Substitutions in a minibinder against a YjgF family translation initiation inhibitor

Target sequence: MRSKTLSQNIQAFNLYNPSQLFNPKAFAFSHVAEVRHFNRTLHVSGQGGQNIHGQLSADFSTQLQQCFDNIQYILQDRAATLADIAVLKIYIVDHNTKKHQLLIEIMQQLWQGLEFPACTLIPVPCLALSGMQIEIEATAYTL

Starting binder sequence: DKEDIIKNIKALIRQIVQIIKNAIKMEKNKANGGMTDRSKKGTKEAIDSRLSAITELLKQLKEQ

This is the structural model for those sequences.
Amino acid sequence: MRSKTLSQNIQAFNLYNPSQLFNPKAFAFSHVAEVRHFNRTLHVSGQGGQNIHGQLSADFSTQLQQCFDNIQYILQDRAATLADIAVLKIYIVDHNTKKHQLLIEIMQQLWQGLEFPACTLIPVPCLALSGMQIEIEATAYTL
Amino acid sequence: DKEDIIKNIKALIRQIVQIIKNAIKMEKNKANGGMTDRSKKGTKEAIDSRLSAITELLKQLKEQ
Repeated sequence: MRSKTLSQNIQAFNLYNPSQLFNPKAFAFSHVAEVRHFNRTLHVSGQGGQNIHGQLSADFSTQLQQCFDNIQYILQDRAATLADIAVLKIYIVDHNTKKHQLLIEIMQQLWQGLEFPACTLIPVPCLALSGMQIEIEATAYTL
Repeated sequence: DKEDIIKNIKALIRQIVQIIKNAIKMEKNKANGGMTDRSKKGTKEAIDSRLSAITELLKQLKEQ
């Protein structure tokens, strides 16, 4: 008998939400990512909203989408996907409830059919380059 | 049980669709062409692993 199902072998980690804590699903995160066995870890440098030409949109939603596009490009180049992300750190300039809702919506679409990674959202005064409104750091683990 | 197996197959299919959509974006965003050979290989491997998982889950479903 196999020690776990094929579905349990898709990800190199398990995501937990203890029943003693509030349910974080509405906020698009999990309380814990537990990593026991993996072949690679991928530490993705924080991604801003720059396109391939280094240009930043003035629009927060466009920068947000580009951050995740850039992360996906990096991961797929290394034979990984968003499903391999165990931990996110999200840095937002001038954070507010509208920006928070936009983040939740995109994460709900991107992680459809998956549990959400562990995540910290950190409001910051500014980021490395003028016009950056958001930066996303990801840590992935692959089987 | 059967419901869990079906749920996992559906999730894997959605992940494959996401991977393909991302590959299409990658092709459109390249200044002088489509995806690099490395990105094409990475995309193929991600799809293949999910297809393999679906095949195994379908085998499990048939055995029930």

The binder is 64 residues long, with two helices joined by a loop. Its helix 1 runs from target I10, Q112 and L114, past target T81, to the target helix bearing D69, Q72, Y73 and Q76. Helix 2 makes mostly polar contacts along target Q76, D77, A79 and T81. Below, target residues are labelled as such, and all others belong to the binder.

All structures and binding effects here are computed predictions, with no experimental measurement behind them. Each candidate is made from, and compared with, the best design so far, called the working design.

1. S39->N + Q60->N leaves predicted affinity about the same. In helix 2, S39 hydrogen-bonds to target D77, whereas N39 only brushes target Y73, Q76 and D77. Position 60 has no lasting target contact in either form. A new hydrogen bond from R14 to the backbone of target G113 may offset the loss. Neither substitution is kept.

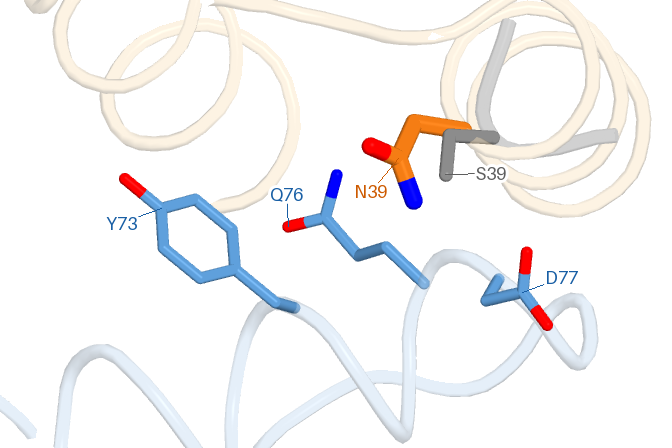
S39->N beside target Y73, Q76 and D77, with the old side chain in gray, the new one in orange and target residues in blue. These views use one predicted model apiece and draw its polar contacts as dashes; the discussion ignores those that don't recur across predictions.

2. A11->K is predicted to strengthen binding. The helix 1 alanine scarcely reaches target G113, but the long, positive lysine forms a salt bridge with target E115, a likely source of the gain. The binder also shifts, and R50 trades its hydrogen bond to target T81 for a salt bridge with target D84. K11 enters the working design.

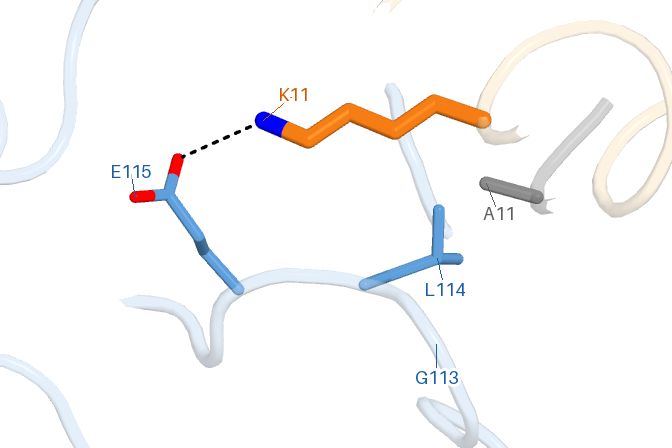
A11->K with target G113, L114 and E115.

3. With I19->V + G42->Y, predicted affinity falls sharply. In the working design, I19 rests against target T81, and G42 lies at the edge of contact with target Q76, D77 and A79. The candidate cannot be placed reliably, so its contacts are unknown. A tyrosine ring may not fit where helix 2 passes the target, though the valine could also contribute. Both are dropped.

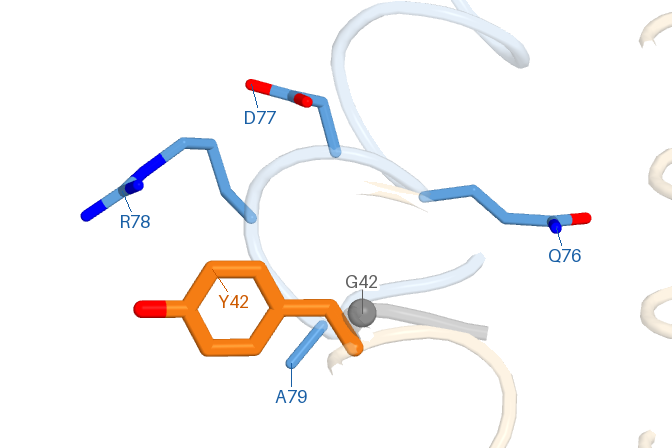
G42->Y with target Q76, D77, R78 and A79.

4. K11->R + E45->D + L57->K is predicted to weaken binding. Beforehand, K11 pairs with target E115, E45 grazes target A79, and L57 lies against target L6. No dependable binding mode emerges afterward. The first two substitutions preserve charge but alter reach, while the third puts a charge at a hydrophobic contact. Any could be responsible, and the working design stands.

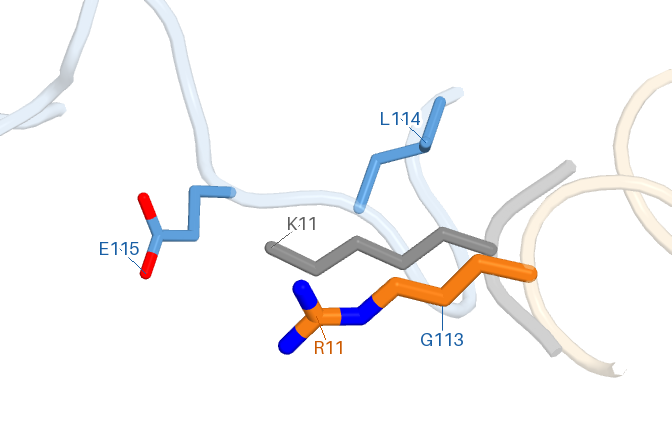
K11->R beside target G113, L114 and E115.

5. N8->I + S39->L + E56->T makes little difference to the modelled interaction. Position 8 moves from target I10 to target L6, and A53 picks up target I10. L39 replaces serine's hydrogen bonds to target Y73 and D77 with packing against target Q76 and D77, while position 56 stays out of contact. The exchanges appear to balance, and none is carried forward.

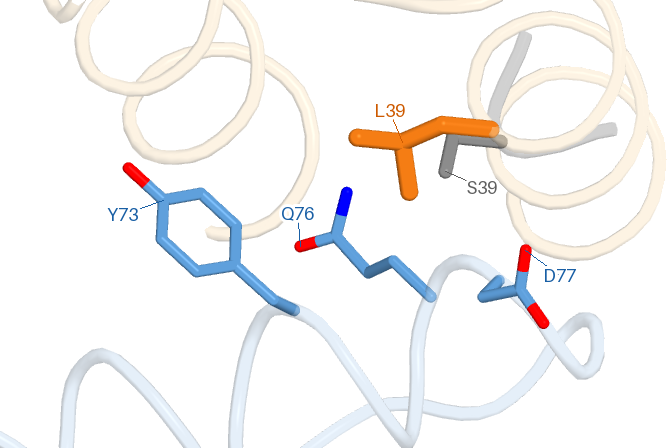
S39->L with target Y73, Q76 and D77.

6. I19->W is predicted to diminish binding greatly. The isoleucine sits against target T81 in the middle of helix 1, and with tryptophan there the model finds no convincing complex. Because the substitution comes alone, the loss traces to this position, where the large indole probably lacks room. I19 stays.

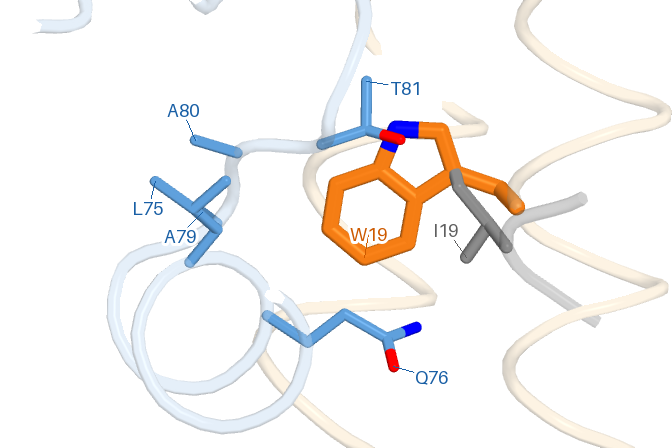
I19->W among target L75, Q76, A79, A80 and T81.

7. After A46->G + R50->G, the modelled interaction gets much weaker. These helix 2 substitutions remove a methyl group touching target A79 and an arginine paired with target D84, and the resulting placement is uncertain. Glycine also tends to destabilize helices, so lost contacts and a looser helix may both matter. The candidate is set aside.

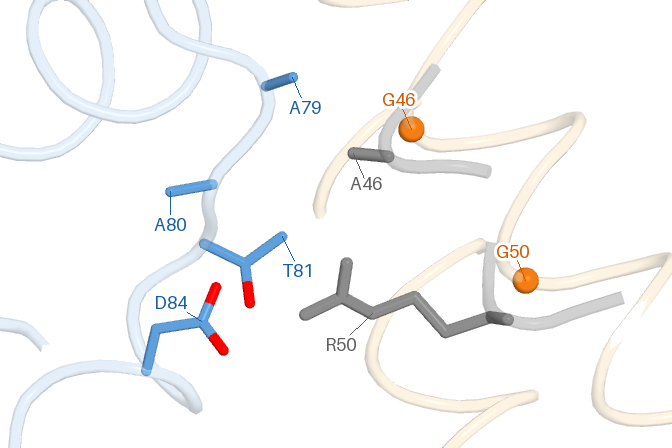
A46->G + R50->G with target A79, A80, T81 and D84.

8. The candidate N8->F + Q18->K + I19->H is predicted to bind far more weakly. The original helix 1 residues contact target I10, the backbone of target L110 and target T81, respectively. Their replacements yield no trustworthy arrangement. Crowding by a ring at position 19 would agree with candidate 6, but the three effects cannot be separated. None is retained.

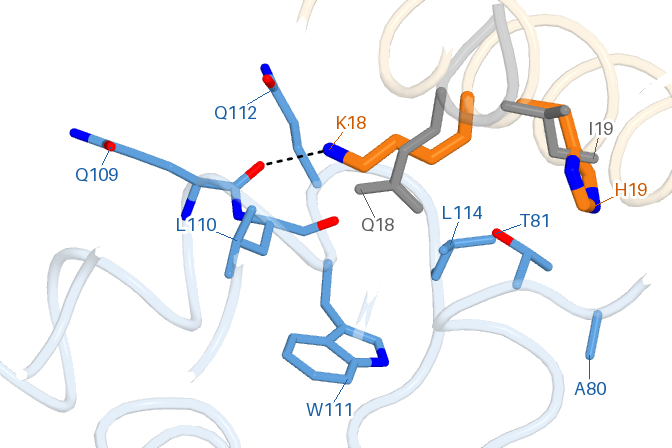
Q18->K + I19->H near target A80, T81, L110, Q112 and L114.

9. Predicted affinity rises with N22->Q + R38->Q. Position 22 leaves target Q72 and Q76 to reach target L82. R38 has a salt bridge with target D77 but also lies near the positive target R78. Neutral Q38 still packs against target D77 and hydrogen-bonds to its backbone. Relief of repulsion, longer reach at position 22 or both may outweigh the hydrogen bonds lost from S39 and T43. Both substitutions are adopted.

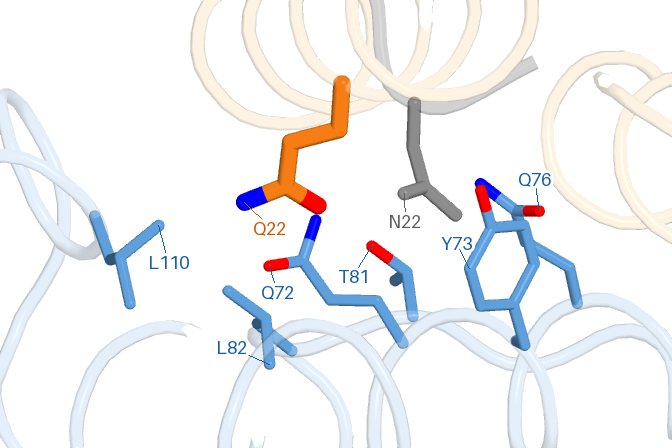
N22->Q among target Q72, Y73, Q76, T81, L82 and L110.

10. N32->E + L57->I is predicted to diminish binding. In the loop, E32 gives up contact with target Y73, instead touching target I52 and hydrogen-bonding to target Q66. Position 57 moves from target S7 to target L6 and I10. Losses elsewhere may explain the decline, including Q18 against target L114 and the hydrogen bond from the M26 backbone to target Y73. The working design is unchanged.

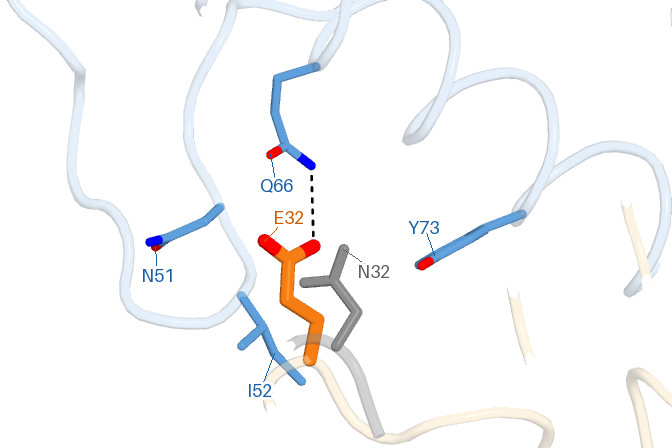
N32->E with target N51, I52, Q66 and Y73.

11. S39->Q is predicted to boost binding. By now the serine only skims target Y73, Q76 and D77. Glutamine packs against them and hydrogen-bonds to the backbone of target Y73. Length combined with a polar tip plausibly supplies what the shorter asparagine and nonpolar leucine do not, although those appear in other backgrounds and alongside other substitutions. Q39 is kept.

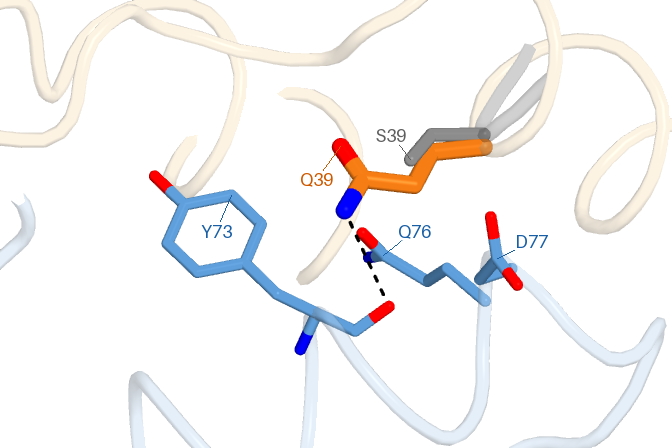
S39->Q beside target Y73, Q76 and D77.

12. R14->L + N32->L + G42->S makes the modelled interaction far weaker. L14 still touches target G113 but loses arginine's hydrogen bond to that backbone. L32 lies against target I52 and Y73 without the hydrogen bond to target Q66, while S42 gains one to the backbone of target D77. The binder shifts, and Q15 loses its bond to target Q11. Lost polar contacts or added bulk at position 42 could be responsible. All three are discarded.

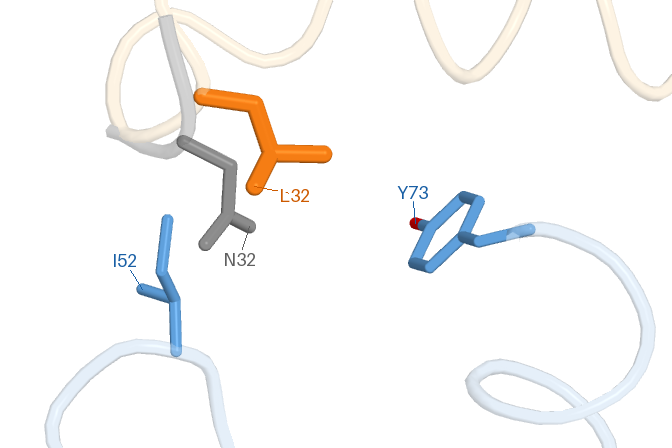
N32->L with target I52 and Y73, the old binder superimposed on the new pose.

13. With N8->D + Q18->N + A53->I, the binder is predicted to bind more tightly. D8 keeps the contact with target I10, and I53 now reaches that hydrophobic residue from helix 2. The shorter N18 leaves target L114 and moves its hydrogen bond from the backbone of target L110 to that of target Q112. The added packing is a plausible contributor, though it is not isolated. All three go forward.

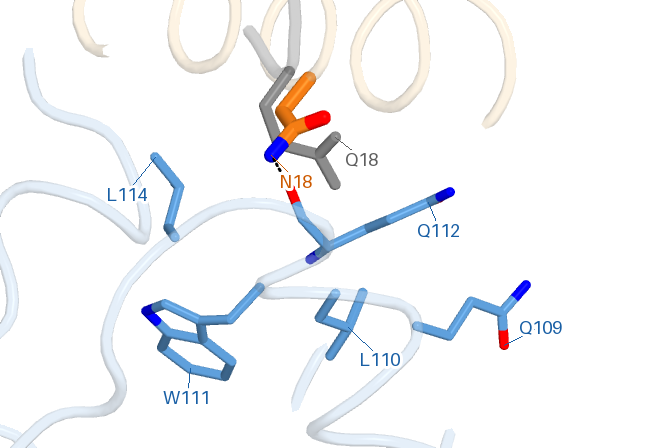
Q18->N with target Q109, L110, W111, Q112 and L114.

14. Predicted affinity falls steeply with K11->A + N32->G + Q38->R. A11 loses the salt bridge with target E115 and the contact with target I10. G32 loses hydrogen bonds to target I52 and Q66, along with packing against target Y73. R38 regains its salt bridge with target D77 but again sits near target R78. The result agrees with candidates 2 and 9, without showing each substitution's share. The working design holds.

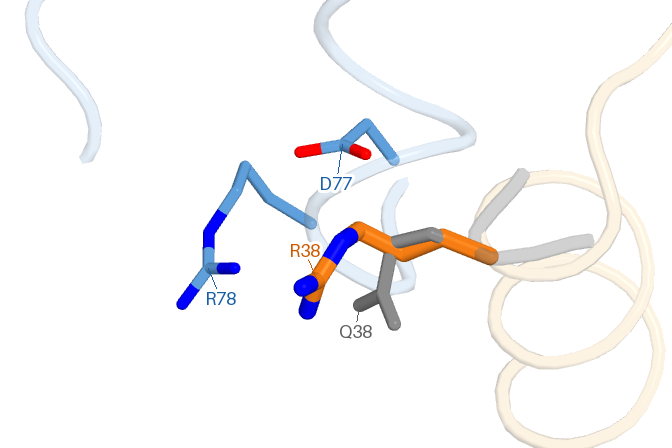
Q38->R beside target D77 and R78.

15. D1->S + I19->T + M35->L is predicted to strengthen binding. Position 1 has no steady contact before or after. T19, branched like isoleucine but smaller, stays against target T81, and L35 turns a glancing loop contact into packing against target Y73. Elsewhere, Q22 reaches target L110 and R50 hydrogen-bonds to target T81, although M26 and N32 each lose a hydrogen bond. A closer overall fit may explain the gain, and the set is adopted.

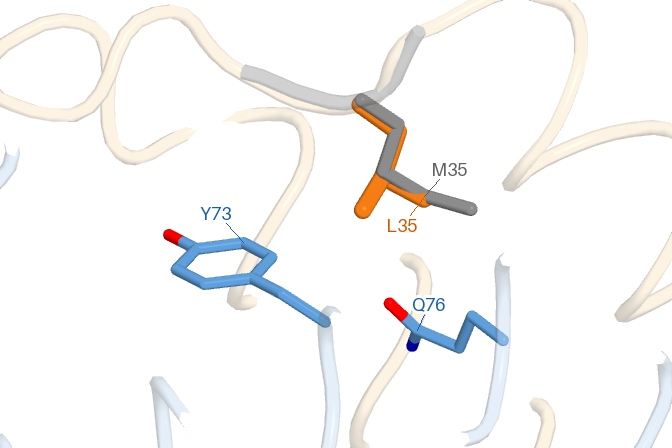
M35->L with target Y73 and Q76.

16. N32->H leaves predicted binding essentially level. Histidine preserves the loop's contact with target Y73 and adds a hydrogen bond to target Q66. That bond brings no evident benefit, perhaps because it merely replaces bonds to water. N32 remains.

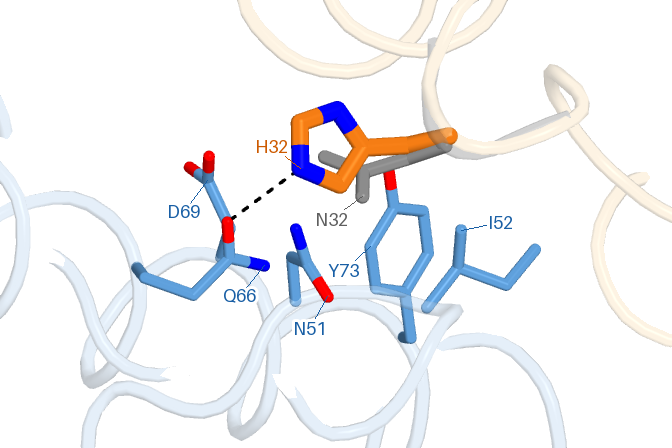
N32->H among target N51, I52, Q66, D69 and Y73.

17. With Q38->H + E56->D, predicted affinity holds about steady. H38 reproduces glutamine's packing and backbone hydrogen bond at target D77, suggesting that either polar side chain can serve. E56 only grazes target Q8, so D56 gives up little by losing touch. Neither is carried forward.

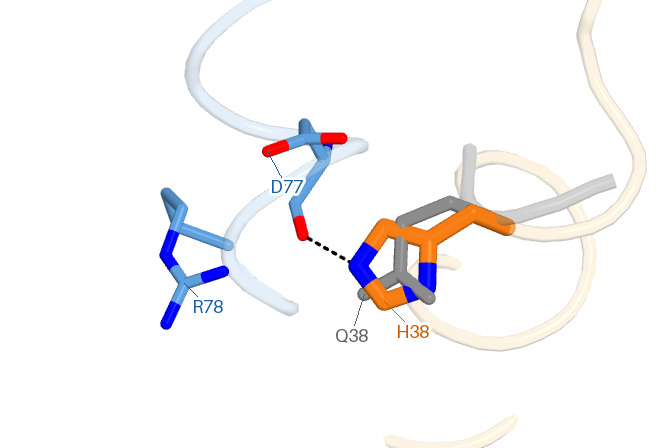
Q38->H beside target D77 and R78.

The best design overall is candidate 15, which has a confidently modelled interface and is predicted to bind far more tightly than the start. It carries D1->S + N8->D + A11->K + Q18->N + I19->T + N22->Q + M35->L + R38->Q + S39->Q + A53->I.

Final binder sequence: SKEDIIKDIKKLIRQIVNTIKQAIKMEKNKANGGLTDQQKKGTKEAIDSRLSIITELLKQLKEQ

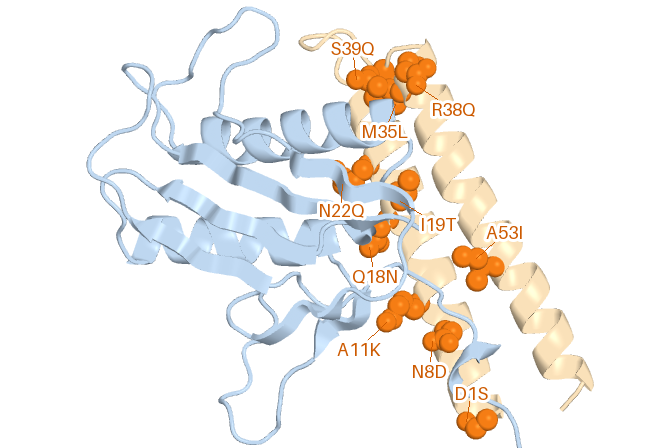
The whole final complex, with the target in pale blue, the binder in pale orange and side chains that differ from the start as orange spheres.

Against this target, the predictions favor positive side chains at positions 11 and 50, paired with target E115 and D84, and an uncharged polar one at position 38, where target D77 adjoins target R78. They favor glutamine at position 39, long enough to pack along the target helix and bond to its backbone. K11 and Q39 have the clearest support, since each raises predicted affinity on its own. Amides at positions 15, 18 and 22 supply hydrogen bonds to target Q11, Q112 and Q72. Hydrophobic L12 and I53 cover target I10, while M26 and L35 meet target Y73 alongside asparagine or histidine at position 32.

The predictions also favor a compact side chain at position 19, against target T81, and argue directly against tryptophan there. With less certainty, because the substitutions come in groups, they discourage enlarging G42, reducing A46 and R50 to glycine, charging position 57, and stripping the polar groups from positions 14 and 32.